Substitutions in a minibinder against an MPN domain-containing protein

The starting design is a 92-residue minibinder, modelled with its strands and loops lying across a largely helical face of an MPN domain-containing protein from a Chloroflexota bacterium. Every structure and binding outcome here is computed, with no measurement behind it.

Target: MCLLYYSMRDLKKEVFKAIYLNSRNQIIDTEDLFEGTLEGIPIRPREIVESVIKHNAAAVIFVHNHPSGDPTPSKSDTRFTRDLVFMGNIIEVKVLDHIIIGGNKYFSFADEGLIAKYEDNFLNLKIKGVFDSGAGHQRYLRKVSTLHTN

Starting design: ESVTVEIVFDREELTFEITIGDEVFEVPLENFDIEQPDEDTVSFVFALDDGVLSLVLNIDPDADEDGVVIFTDNDGNETTRNINKAVRLRFR

Modelled complex:
Amino acid sequence: MCLLYYSMRDLKKEVFKAIYLNSRNQIIDTEDLFEGTLEGIPIRPREIVESVIKHNAAAVIFVHNHPSGDPTPSKSDTRFTRDLVFMGNIIEVKVLDHIIIGGNKYFSFADEGLIAKYEDNFLNLKIKGVFDSGAGHQRYLRKVSTLHTN
Amino acid sequence: ESVTVEIVFDREELTFEITIGDEVFEVPLENFDIEQPDEDTVSFVFALDDGVLSLVLNIDPDADEDGVVIFTDNDGNETTRNINKAVRLRFR
């Protein structure tokens, strides 16, 4: 994090990065996902999912900068982060944090309890566990997914 | 008039298999999106050849209702069904 902090705090444009981690929380790669304007978030959650899967990542940390020097998340930053946590739960990738760097300051969604809040929001969707109570169902679903009939 | 919903994501094929009642849909990841209609809901959106399938789910912990399934055909006609039980997620 220190290297990313110093590399990003003085950038003139917004840069959005992903840090990919394996199941042991070891960093396996980093990627610049976006560079550009302040108009909304130009990357859709599904595009990030594709990159996460290509890296075979179990977890991800997002980092971006505010050239203004104010790390306070915008409404777009907040909405995007929640959508990423929800998407991560659907595809079994843990979003560990989203860090916004602004000048000599930073904002961490995890430190502010927001990642945990969004995880609780996802749980409130009341996703029930096993459809037919166990291993037989899992094998059955895999077989069905390889059939291409309507 | 309630239905059950199950979503299975296949990480190798990059596809969702969505079961709504007795119907099964295969949707590529590229046809999936998440929308936030308001602060208390999330919509999982799946583009199909013959329309758009939306799962509109309630985030509010105090809500008694799980959500709705909305199908919008290519002519813009909507059909809505209540979700009887929580959406189920499974991985390959």

Residues belong to the binder unless marked as the target's. F9, F16, I34, V42, F44, L57, L89 and F91 cover a hydrophobic surface that includes target I53, F86, M87, I90, I91, L125 and I127. D33 forms salt bridges with target R44 and R46, and V87 pairs backbone to backbone with target K128. Each design is made from and compared with the template, the best design so far, initially this one.

Design 1. Do D10E, R11Q, P61I and R90Y together tend to improve or spoil binding?

Result: They are predicted to spoil it, and the template stays. Q11 loses the arginine's hydrogen bond to the target I91 backbone, and Y90 leaves target V130 and L141. I61 adds contact with target I127, while E10 stays off the interface. The binder shifts and V87 loses its backbone pairing, though no single substitution can be blamed.

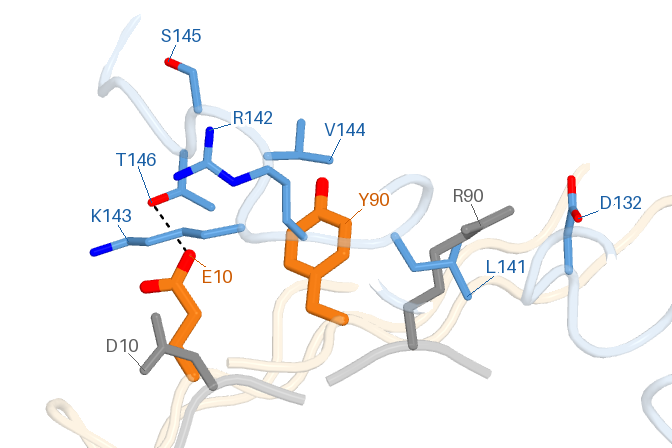
R90Y and D10E near target D132, L141 and R142, with old side chains gray, new ones orange and target residues blue. In every panel, a dashed line is a polar contact in that particular model; a bond that most other predictions lack is treated as absent in the text.

Design 2. Is the V8W, F16W, E26V, A86S variant worse at binding than the template?

Result: Yes, worse in the prediction, so it is dropped. W16 still meets target I90, but W8 loses target L141, S86 loses target K126 and K128, and V26 only grazes the surface. The added aromatic bulk may fit poorly: the binder moves, and I34 and V42 lose hydrophobic partners.

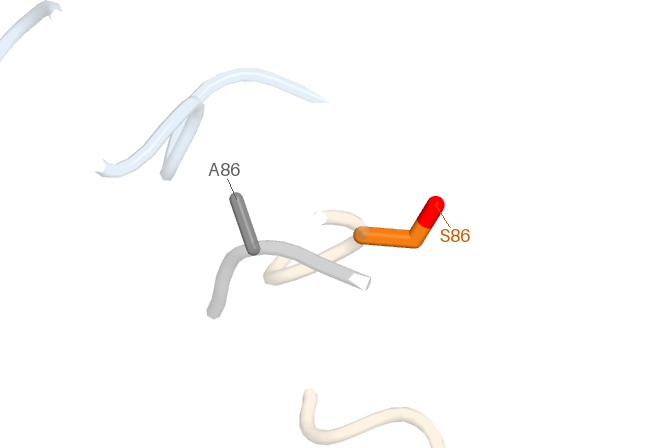
A86S, with the old binder laid onto the new pose and no target residue close enough to draw.

Design 3. Does I34L make this binder stickier to the target?

Result: No, it is modelled as less sticky and is set aside. Leucine keeps target D83 and M87 but loses F86, and the pose shifts. The two side chains are the same size, so shape probably matters: isoleucine branches next to the backbone, which suits a strand.

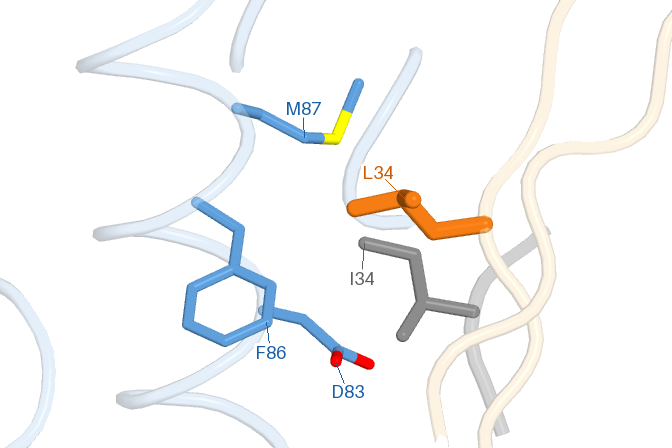
I34L beside target D83, F86 and M87.

Design 4. Would L29R be worth keeping for binding purposes?

Result: No, predicted binding declines sharply. Leucine rests against target V49 and E50; with arginine, no reliable placement of the binder emerges. Although target E50 offers an opposite charge, a long cation plausibly sits badly beside hydrophobic V49 and positive R46 of the target.

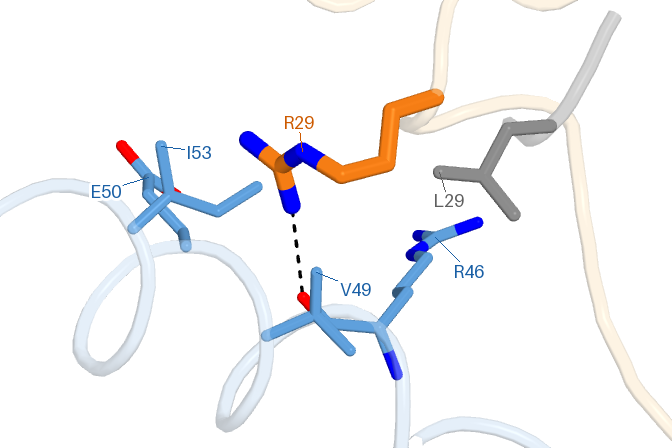
L29R with target R46, V49, E50 and I53.

Design 5. Do T72V, A86G and F91W tend to improve or spoil binding?

Result: They improve it in the model, and this becomes the template. W91 keeps phenylalanine's contacts with target I91 and E92, reaches target G129 and hydrogen-bonds to the target I90 backbone, as an indole NH can. V72 is off the interface, and G86 only brushes target K126. The new bond may help, but it is not tested alone.

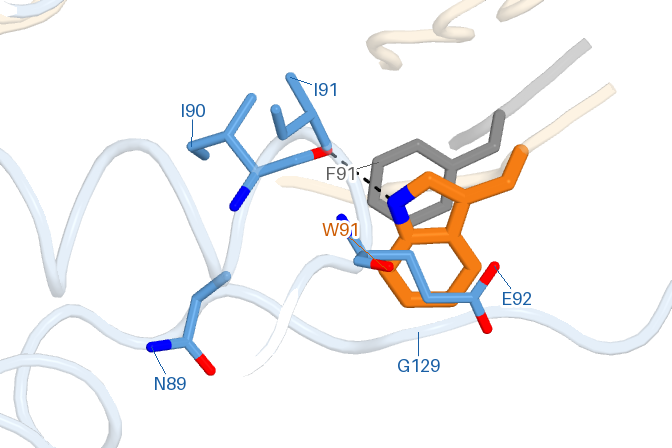
F91W among target I90, I91, E92 and G129.

Design 6. Is the I34V variant worse at binding than the template?

Result: No, it is predicted to be better and is carried forward. Valine retains target D83, F86 and M87, while R11 and F16 gain contacts elsewhere. Given leucine's result, this site seems to prefer a compact side chain branched near the backbone, perhaps letting the binder settle closer.

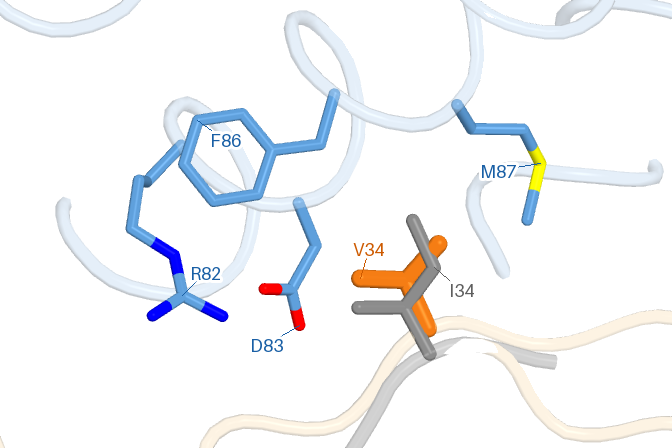
I34V beside target D83, F86 and M87.

Design 7. Do F9Y, L29K, E30W and R90W make the binder stickier?

Result: No, far less sticky by prediction, and the template stays. The complex is too uncertain to read new contacts. Y9 brings a hydroxyl to a position facing target I53 and I91, and K29 repeats the positive charge of design 4. Either could hurt, as could the bulky tryptophans.

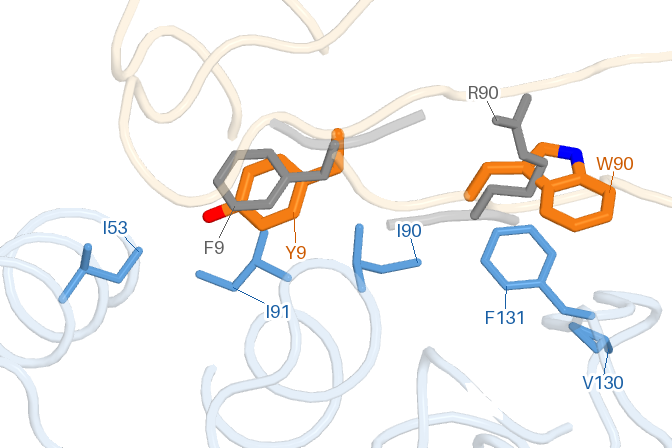
R90W and F9Y, laid onto the earlier pose, with target I53, I91, V130 and F131.

Design 8. Would A47D be worth keeping?

Result: Not especially; computed binding barely changes, so it is not adopted. Alanine has no steady partner, whereas aspartate forms a salt bridge with target R46. An exposed ion pair may hardly repay the cost of shedding water.

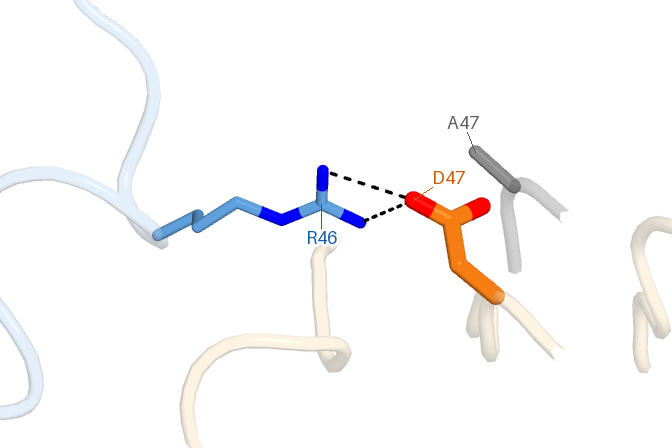
A47D and target R46.

Design 9. Do F9H, F44Y and L57I tend to improve or spoil binding?

Result: They are expected to spoil it badly and are discarded. No dependable pose is found. In the template, F9 meets target I53 and I91, F44 meets target I90, L125 and I127, and L57 shares the last two. Added polarity or altered branching could each disturb this oily surface.

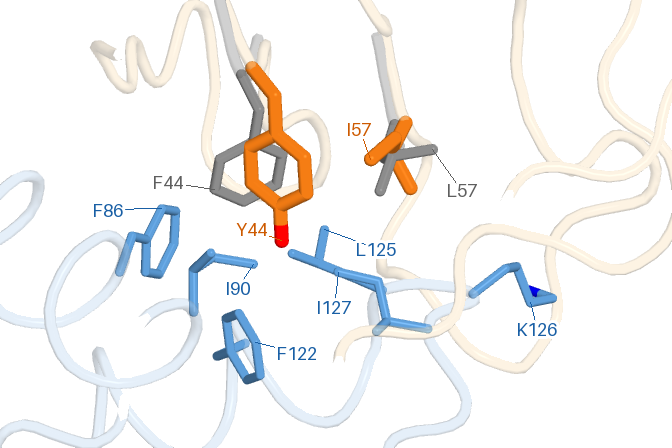
F44Y and L57I, laid onto the earlier pose, with target F86, I90, L125 and I127.

Design 10. Is the L29V variant worse at binding than the template?

Result: No, they are comparable in the prediction, and the template is unchanged. Valine trades contact with target E50 for target V49. A smaller hydrophobic residue appears acceptable where arginine is not.

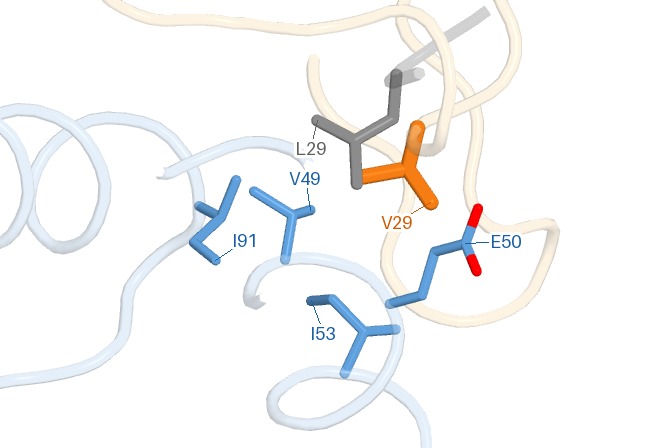
L29V with target V49, E50 and I53.

Design 11. Do F9L, F32A, V34E and N58Q make the binder stickier?

Result: No, the model makes it much less sticky, and it is dropped. No trustworthy pose remains. A32 removes a ring that covers target M87 and I90, L9 removes another, and E34 brings acid to a position beside target D83. These are likelier causes than the change at peripheral N58.

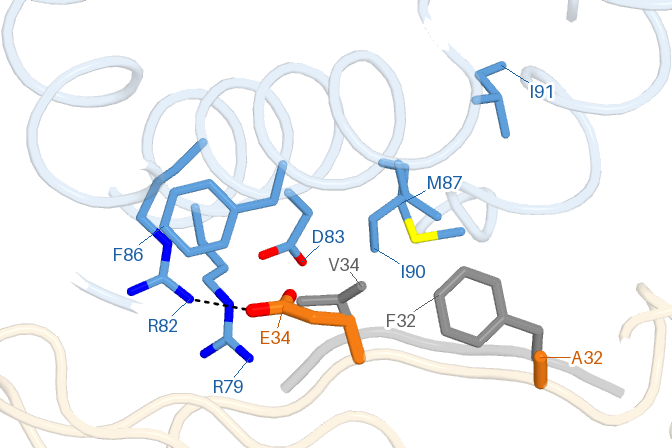
V34E and F32A with target D83, F86, M87 and I90.

Design 12. Would T41E, K85Q and W91F be worth keeping?

Result: Not especially; predicted binding is about level, so the template stays. E41 and Q85 turn faint contacts into backbone hydrogen bonds with target R82 and K128, respectively. F91 loses the indole's hydrogen bond but lies against target I90, I91 and E92. Either ring may serve, or gains may offset losses.

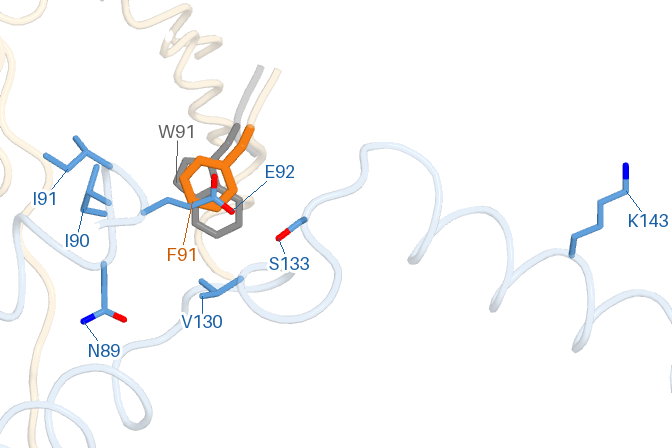
W91F among target I90, I91, E92 and V130.

Design 13. Do I7L, L14G, L29V and E30K tend to improve or spoil binding?

Result: They are predicted to improve it, giving a new template. L7 newly reaches target I90, and V29 moves onto target I53, which G14 vacates. K30 gives up a backbone hydrogen bond to target R46 and lies against target E50, where a positive charge should suit better than an acid. L29V alone is neutral, so the other substitutions probably contribute.

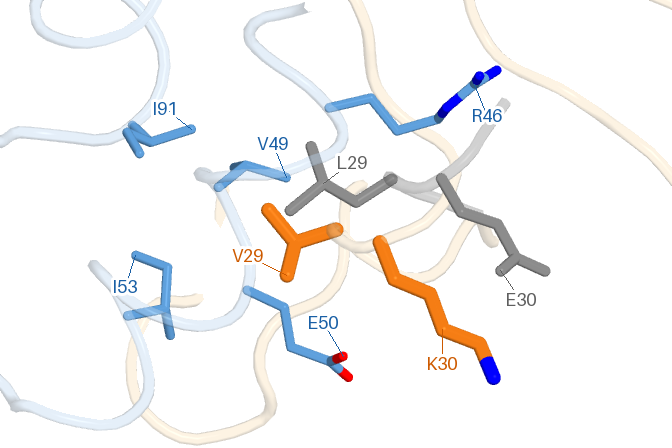
L29V and E30K with target R46, E50 and I53.

Design 14. Is the R11M, F16M, V34H, P61Y variant worse at binding than the template?

Result: Yes, far worse as modelled, and it is rejected. Its placement is unresolved. Methionine cannot reproduce the side-chain hydrogen bonding of R11, which engages target N56 and the backbone of target A57, I91 and E92. The ring against target I90 also goes, and histidine may crowd position 34. Their shares, and that of Y61, are unknown.

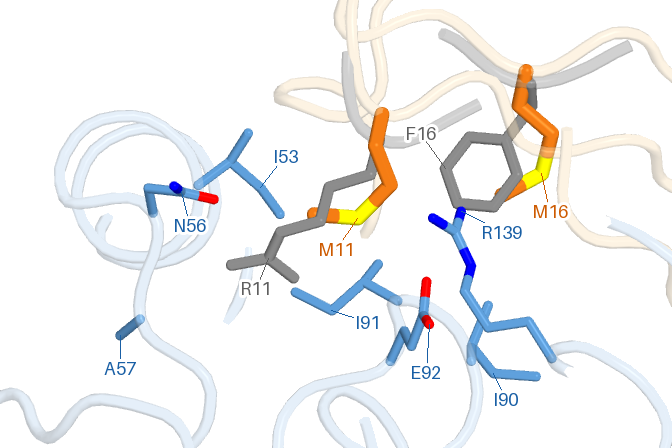
R11M and F16M, laid onto the earlier pose, with target N56, A57, I90 and I91.

Design 15. Does L89M make the binder stickier?

Result: No, it is expected to be about equally sticky, so leucine stays. Methionine preserves contact with target I90 and I127 and extends the backbone pairing from target K128 to V130. Either hydrophobic chain seems to fill the site.

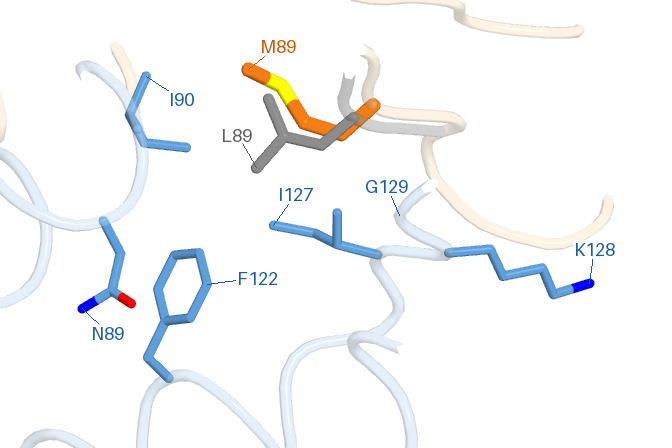
L89M with target I90, I127 and K128.

Design 16. Would D33E, G86E and L89D be worth keeping?

Result: No, computed binding falls steeply. E33 forms a salt bridge with target R46, but E86 has no steady partner, and D89 loses both leucine's hydrophobic contacts and its backbone pairing. The binder shifts, pulling F32 off target M87 and I90. Charge at position 89 is the leading suspect, though it is not isolated.

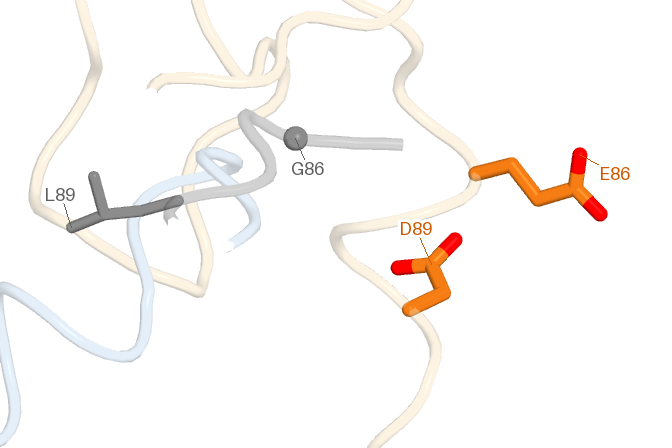
L89D and G86E, with the old binder laid onto the new pose and no target residue close enough to draw.

Design 17. Do F9K, D33K, Q36R and L57V tend to improve or spoil binding?

Result: They spoil it severely in the prediction and are not kept. No credible pose emerges. Judging from the template, K9 would face hydrophobic target I53 and I91, K33 would face target R46, and R36 would face target R79 and R82. Buried charge and repulsion are both plausible, and V57 offers less cover for target L125 and I127.

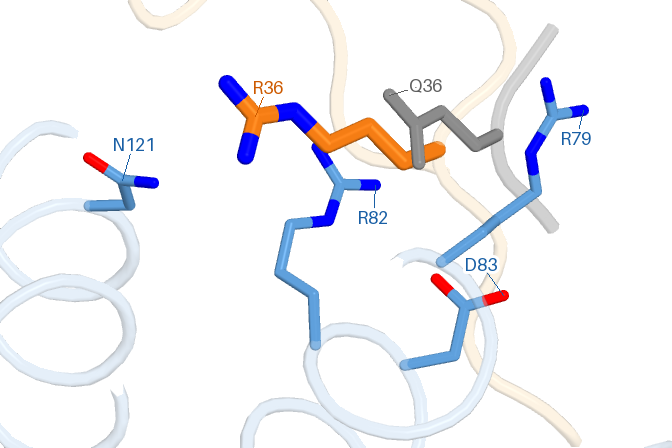
Q36R, laid onto the earlier pose, with target R79, R82 and D83.

Design 13 is the best overall, with a confidently modelled interface and far better predicted binding than the start. It carries I7L, L14G, L29V, E30K, I34V, T72V, A86G and F91W.

Final design: ESVTVELVFDREEGTFEITIGDEVFEVPVKNFDVEQPDEDTVSFVFALDDGVLSLVLNIDPDADEDGVVIFVDNDGNETTRNINKGVRLRWR

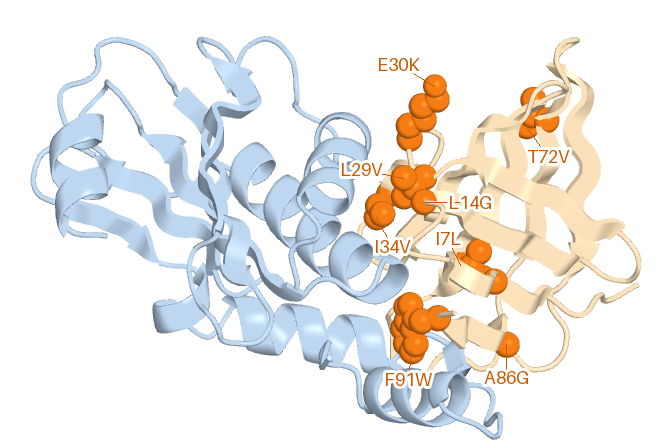
The final complex, target pale blue and binder pale orange, with side chains that differ from the start as orange spheres.

The predictions favor continuous hydrophobic cover of target I53, F86, M87, I90, I91, L125 and I127. That means phenylalanines at binder positions 9, 16, 32 and 44, aliphatic residues at 7, 42, 57 and 59, leucine or methionine at 89, and an aromatic ring at 91. Single substitutions give the clearest guidance: valine over isoleucine over leucine at 34, and leucine or valine rather than arginine at 29.

Around this core, the favored design has R11 bonding to target backbone, K30 beside target E50, D33 and Q36 facing target arginines, and V87 and L89 pairing with the target's backbone around K128. An extra salt bridge at 47 brings no predicted gain. The models argue against charged or polar groups in the hydrophobic patch and positive charges facing target R46, R79 or R82, although much of that evidence comes from combined substitutions.